Nanobody substitutions against a bacterial relaxase domain

The target is a bacterial protein containing a relaxase/mobilization nuclease domain, and the sequence used here may be just one domain of it. The site combines one face of a helix, a short piece of strand and several loops, offering acidic side chains alongside exposed backbone.

Target sequence: MATTKIFSISADDLAALNYIANPDKTDNGRLIITEGCSSDPLQASHDFAEIRKHGTDKSSVLAQHFIVCFKPGEITPERALQLGQEICEHFLKGEYQYFMTCYIDKNHTHLHVVFNKTNCIDGRTF

Starting binder, a 124-residue nanobody (VHH): QVQLQESGGGLVQAGDSLRLSCAASGRTFRIAGMGWFRQAPGKEREFVAGIKRYGNNTHYADFVKGRFTISRDNVKNTVYLQMNSLKPEDTAVYYCAAKLRQGSLDRIEDYDYWGQGTQVTVSS

Co-folded model of the target and the binder:
Amino acid sequence: MATTKIFSISADDLAALNYIANPDKTDNGRLIITEGCSSDPLQASHDFAEIRKHGTDKSSVLAQHFIVCFKPGEITPERALQLGQEICEHFLKGEYQYFMTCYIDKNHTHLHVVFNKTNCIDGRTF
Amino acid sequence: QVQLQESGGGLVQAGDSLRLSCAASGRTFRIAGMGWFRQAPGKEREFVAGIKRYGNNTHYADFVKGRFTISRDNVKNTVYLQMNSLKPEDTAVYYCAAKLRQGSLDRIEDYDYWGQGTQVTVSS
């Protein structure tokens, strides 16, 4: 059974993007899927910031970090990414930029999703 | 509201090149992606090429891959379609379209705003 958690990013969304894109854990960057932003973390942070400029919420929240943890051997990394895309389509509905990675460290397969706080359509906050 | 204006169509000979432009105005910050579609006489409107506003992602229909290149200028809110090695079967009205939602570029039903179209005619 997979477990999930989500938390807000307020201080440094570039640091979060660099963290989840770690090449040592993402098969040298192969296990990355993005929507509405670059697969380069620095450029992705700029892509997020550009959309936030048009948002209505001026709080310090920048993005959300969503995590799915799988049991060892439960799923392949490629299948996990596919599942992650389905999950994001369901709850984000194409209205938010996101940067998703799959970690393949020796303990567990994880999905990491960092998605922008600002809705691309209407500027509302998630 | 978003308004789209195509330009660059015309009459050319087979083998020639042509560059189409589409300028977006209005609430352009809402655009997630833009695409080109075409409609030949007696045929349904079909996807040609699309580009996301962010992420440098492009997608091409199989029939034009390698001959056409889509690009964008986000400062000018303009997309371009460079069409090389044109063939008589490329003759059509070319439409620019814009979509508000992230996701696939090639689904005609996902596009929210449309231009009036520009005629491209390729003589043999």

Numbering runs sequentially along each chain and follows no antibody scheme. Nothing here is measured: all structures and effects on binding are computed predictions.

At the start, the binder's CDR1 rests Phe29 on target His54, while Arg30 hydrogen-bonds to the backbone of target Ile121. In CDR2, Lys52 forms a salt bridge with target Glu35, and Tyr54 lies against the target helix at Asp47, Glu50 and Ile51. In CDR3, Arg101 pairs with target Glu95, Gln102 makes a main-chain hydrogen bond with target Gly94, and the backbone of Gly103 bonds to target Glu35.

The first candidate is G55D/R101Q, and its predicted effect is that binding gets much weaker. No reliable pose emerges, so the old contacts are the only guide. Binder Arg101 has both its salt bridge to target Glu95 and a hydrogen bond to the Lys93 backbone, and neutral glutamine cannot supply the charge. Binder Asp55, meanwhile, puts a carboxylate near target Asp47. Either could sit badly on this acidic surface.

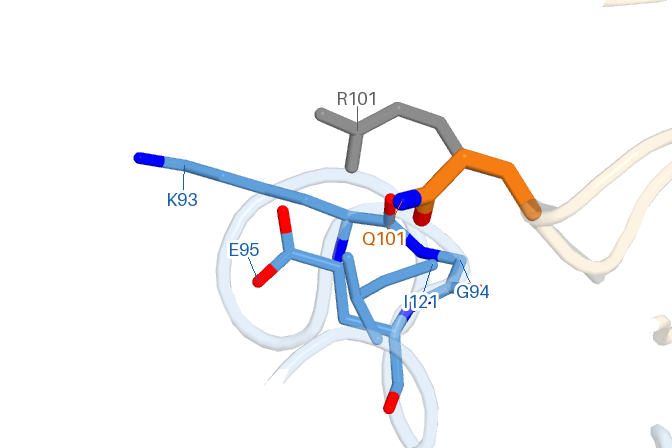
R101Q laid onto the earlier design's pose, with the old side chain gray, the new one orange, and target Lys93, Gly94, Glu95 and Ile121 blue. These views use one predicted model apiece and draw its polar contacts as dashes; a bond that most other predictions lack is treated as absent in the text.

The F29I/Y54N variant is computed to be a far weaker binder than the current lead, still the starting design. It has no convincing placement on the target. The rings that rest on target His54 and on Asp47, Glu50 and Ile51 are both gone, and the smaller replacements probably cover too little of the helix.

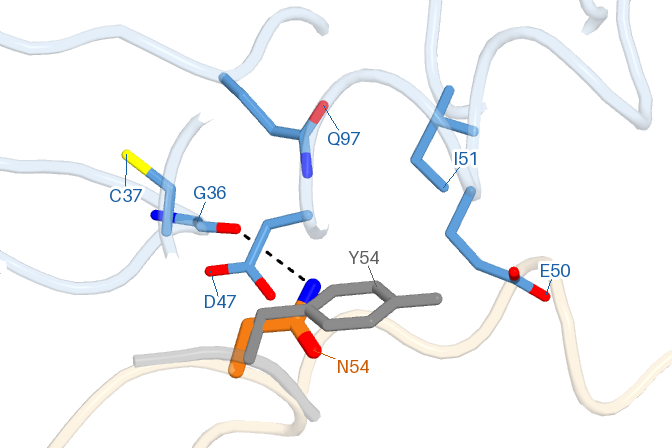
Y54N beside target Gly36, Asp47, Glu50 and Ile51.

Carrying K52R/Y54K, the nanobody is predicted to be much weaker than the current lead, and its pose is uncertain. Arginine could in principle keep the salt bridge to target Glu35, and lysine might seem to suit target Asp47 and Glu50. Perhaps charge cannot replace the packing of a ring, or the bulkier arginine fits poorly.

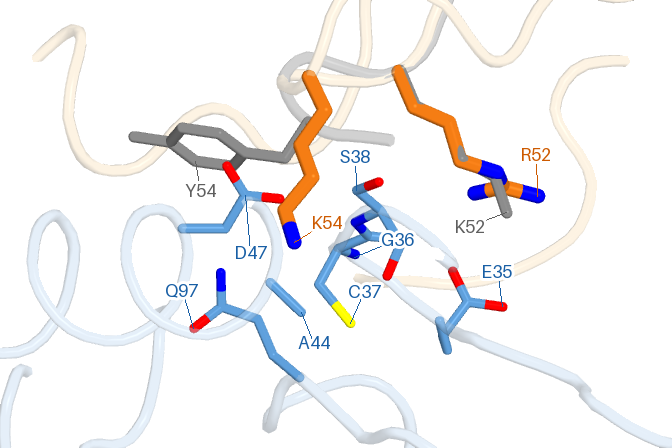
K52R/Y54K overlaid on the earlier pose, near target Glu35, Gly36 and Asp47.

With Y54L/G103T, the binder is expected to attach far less firmly. No clear bound arrangement is found. Leucine keeps position 54 hydrophobic but lacks a flat face for the target helix, while threonine adds a branched side chain where the binder's backbone approaches target Glu35, which may crowd that hydrogen bond.

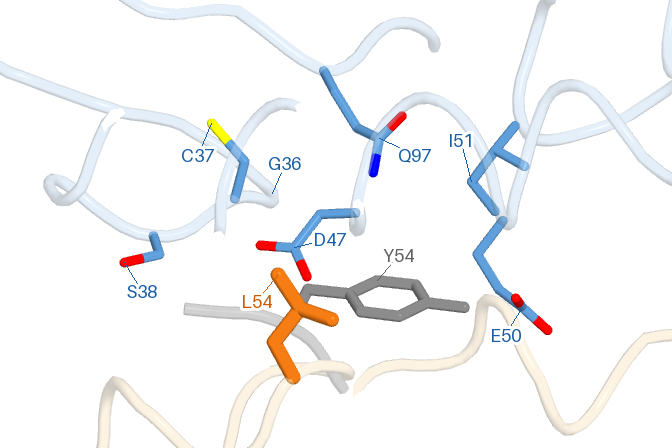
Y54L overlaid on the earlier pose, against target Asp47, Glu50 and Ile51.

The computed effect of F29D/K52N is a large loss of binding, again without a dependable pose. Aspartate removes the ring lying on target His54, and asparagine removes the charge paired with target Glu35. Binder Tyr54 is untouched, so it apparently cannot hold the interface together through these changes.

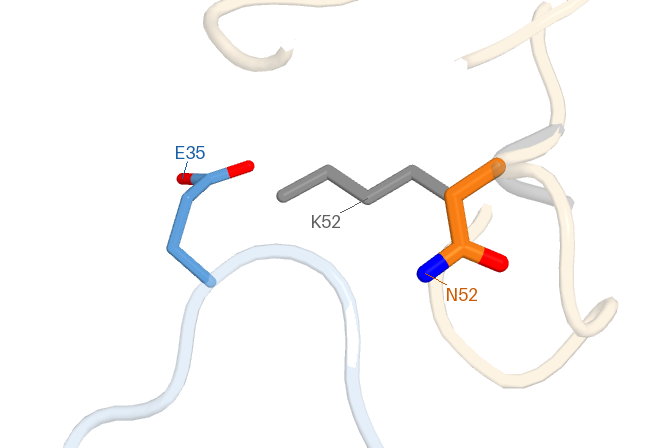
K52N overlaid on the earlier pose, opposite target Glu35.

The F29G/Y54S variant is predicted to bind much more weakly than the current lead. It cannot be placed with confidence. Glycine and serine leave almost nothing of the two rings that cover the target helix from Asp47 to His54, so lost packing is a plausible cause.

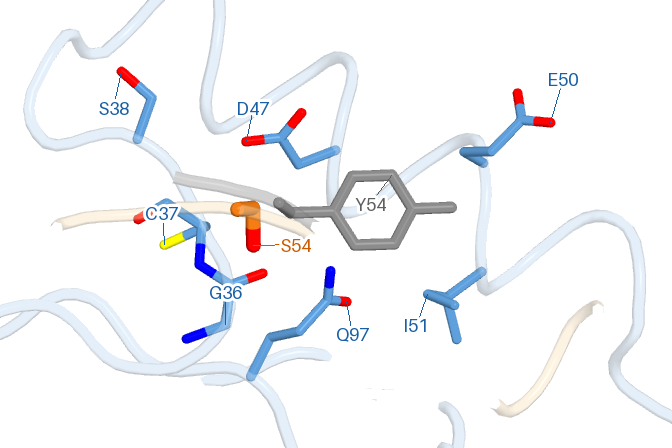
Y54S overlaid on the earlier pose, with target Asp47, Glu50 and Ile51.

Carrying M34I/Q102V, the nanobody is modelled as a stronger binder than the current lead. Binder Val102 keeps the main-chain hydrogen bond to target Gly94 and the packing against Glu35 and Gly94, and now reaches Gly36 too. Binder Arg101 also settles against target Gly94. A compact nonpolar group may suit these glycines better than a flexible amide. Binder residue 34 makes no consistent contact before or after, though an indirect contribution remains possible. Both substitutions are carried forward.

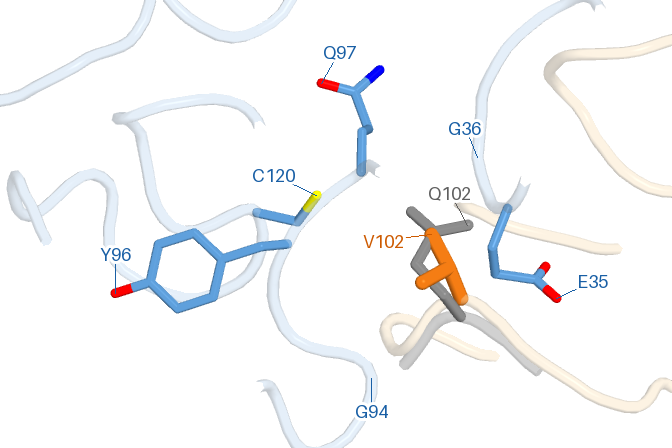
Q102V among target Glu35, Gly36, Gly94 and Tyr96.

With R30G/Y54N added, the binder is expected to attach less firmly than this new lead. Binder Arg30 only grazes target Ile121 in the current lead, and glycine makes no lasting contact. Binder Asn54 keeps target Gly36 and Asp47 and picks up Cys37, but loses Glu50 and Ile51, suggesting that it is too short to span the helix face. The lead is unchanged.

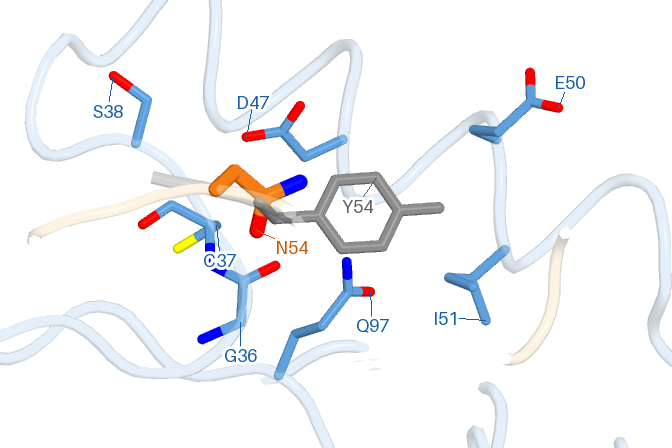
Y54N with target Gly36, Cys37, Asp47, Glu50 and Ile51.

The predicted effect of Y54A/G103L is that binding becomes far weaker. There is no trustworthy pose to inspect. Alanine presumably leaves the target helix uncovered, and leucine may obstruct the binder backbone's approach to target Glu35, but the two costs cannot be separated.

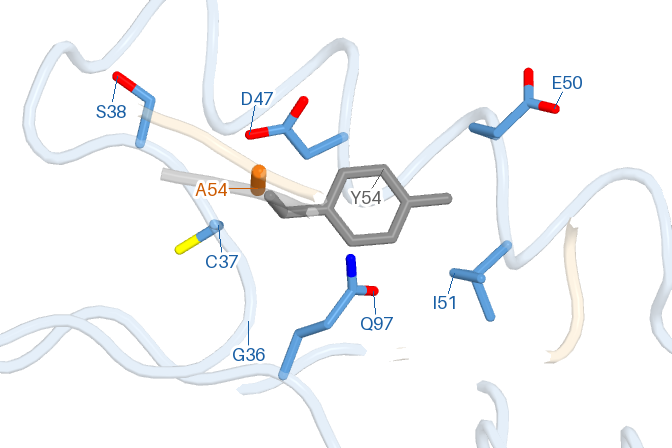
Y54A overlaid on the earlier pose, beside target Gly36, Asp47, Glu50 and Ile51.

The V102F/D112N variant is computed to bind more strongly than the current lead. Binder Phe102 retains valine's contacts, including the main-chain bond, and extends to target Ile51, Glu95, Tyr96, Gln97 and Cys120. The ring appears to fill a recess between strand, helix and loops that valine only enters. Binder Arg101 gives up its hydrogen bond to target Lys93. Binder residue 112 has no stable contact in either form, although removing a negative charge could help near an acidic site. This candidate becomes the current lead.

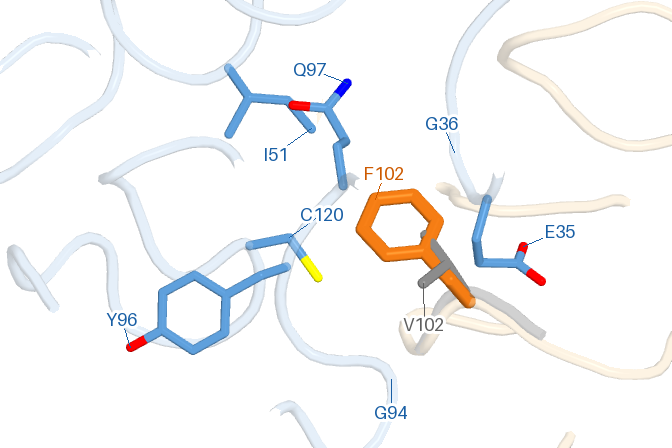
V102F surrounded by target Glu35, Gly36, Ile51, Gly94, Tyr96, Gln97 and Cys120.

Carrying R30K/Y54F, the nanobody is predicted to be a stronger binder than the current lead. Binder Lys30 bonds to the backbone of target Ile121, as arginine does in that lead, and binder Phe54 touches the same target residues as tyrosine, so the hydroxyl seems dispensable. These unchanged contacts do not explain the gain. A new salt bridge between binder Arg53 and target Glu50 may contribute, though it cannot be assigned to either substitution. Both are kept.

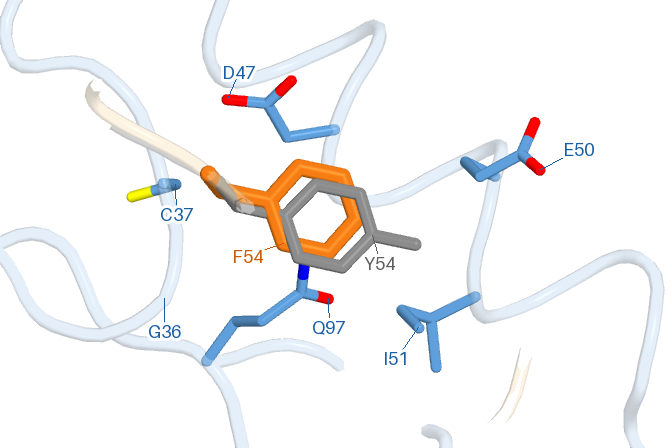
Y54F against target Gly36, Asp47, Glu50 and Ile51.

With L100M/G103N, the binder is expected to hold the target less firmly. Binder Met100 packs against target Ile121, which leucine only brushes, but binder Asn103 loses the backbone hydrogen bond to target Glu35. Binder Arg101 regains its bond to target Lys93 while leaving Ile121, and binder Phe102 leaves target Glu95. A side chain at 103 may shift the loop at a cost that the extra packing does not repay.

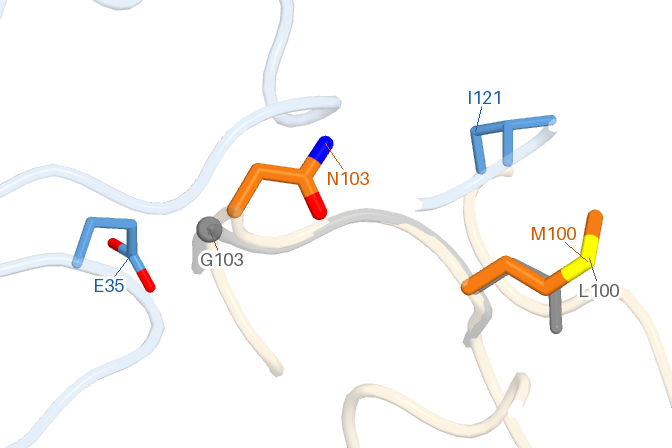
L100M/G103N with target Glu35 and Ile121.

The modelled effect of F102L/G103P is much weaker binding. Binder Leu102 keeps most of the ring's contacts, losing target Glu95. Proline has no amide hydrogen to donate, and binder Pro103 rests on target Gly94 with the bond to Glu35 gone. Binder Arg101 trades its packing on target Gly94 and Ile121 for the Lys93 bond, while binder Leu100 closes onto target Ile121. The missing Glu35 bond is a reasonable suspect, though leucine may also fill the recess less well.

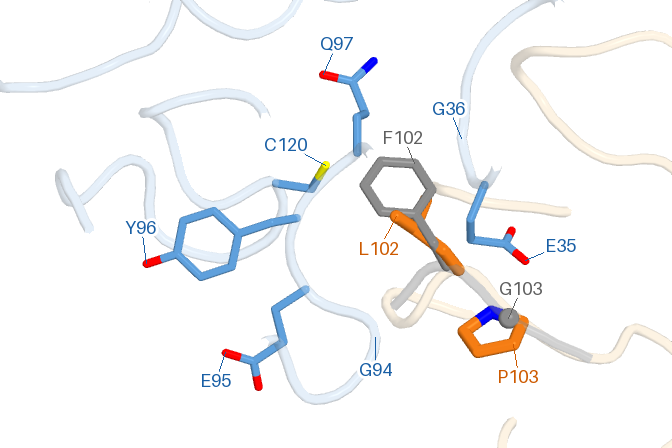
F102L/G103P among target Glu35, Gly94, Glu95, Tyr96 and Cys120.

The F54W/L100Q variant is predicted to be a weaker binder than the current lead. Binder Trp54 gains target Cys37 but loses Glu50 and Ile51, just as asparagine does, so a larger ring need not cover more helix. Binder Gln100 meets target Ile121, while binder Lys30 and Arg101 both lose their hold on that residue. The bond from binder Gly103 to target Glu35 also disappears. Changes this widespread suggest that the nanobody sits a little differently.

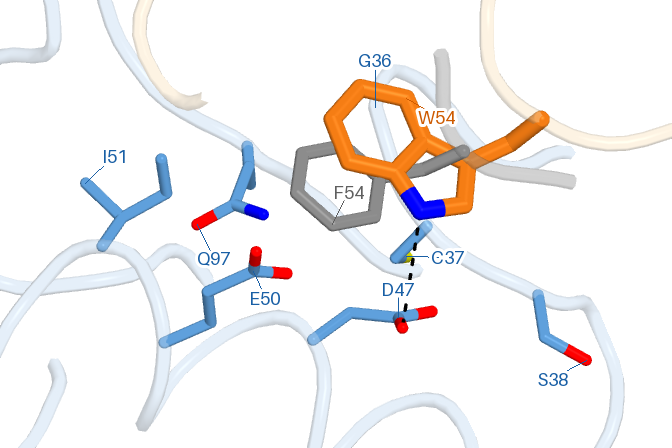
F54W beside target Gly36, Cys37, Asp47, Glu50 and Ile51.

Carrying L100W/R101N, the nanobody is computed to bind far more weakly than the current lead, with no well-defined pose. Asparagine lacks the charge and reach with which binder Arg101 pairs with target Glu95 and lies along Gly94 and Ile121. Tryptophan may also be too bulky where leucine just skims target Cys120 and Ile121.

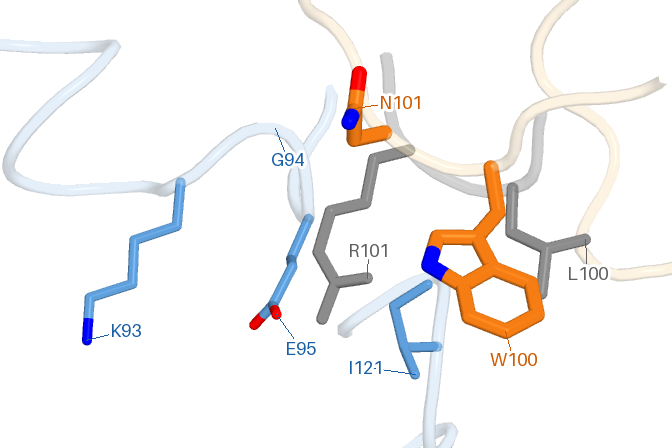
L100W/R101N overlaid on the earlier pose, near target Lys93, Gly94, Glu95 and Ile121.

The best design overall carries R30K/M34I/Y54F/Q102F/D112N relative to the start. It is predicted to bind far better than the starting nanobody, and its interface is modelled with confidence.

Final sequence: QVQLQESGGGLVQAGDSLRLSCAASGRTFKIAGIGWFRQAPGKEREFVAGIKRFGNNTHYADFVKGRFTISRDNVKNTVYLQMNSLKPEDTAVYYCAAKLRFGSLDRIEDYNYWGQGTQVTVSS

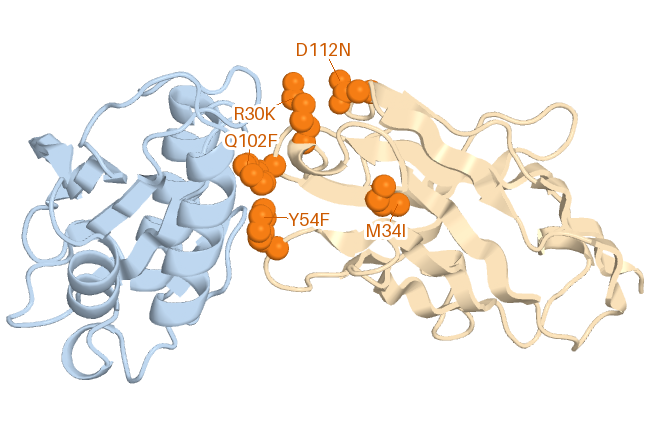
The whole final complex, with the target pale blue, the binder pale orange and the side chains that differ from the start as orange spheres.

Because the substitutions come in pairs, the preferences at single positions are inferences. The predictions favor two phenylalanines on the binder: one at 54, covering target Gly36, Asp47, Glu50 and Ile51, and one at 102, reaching target Tyr96, Gln97 and Cys120 while its backbone bonds to Gly94. Around them they favor positive side chains, with binder Lys52, Arg53 and Arg101 meeting target Glu35, Glu50 and Glu95 respectively. Binder position 103 is best left as glycine, whose backbone bonds to target Glu35. In CDR1, the favored design keeps a ring at 29 for target His54 and a long hydrogen-bond donor at 30 for the target Ile121 backbone.

The changes to avoid in the binder, on these predictions, are a nonaromatic residue or tryptophan at 54, a side chain at 103, loss of the ring at 29, and neutral replacements at 52 or 101. Extra packing from position 100 brings no predicted gain in any of the combinations tried.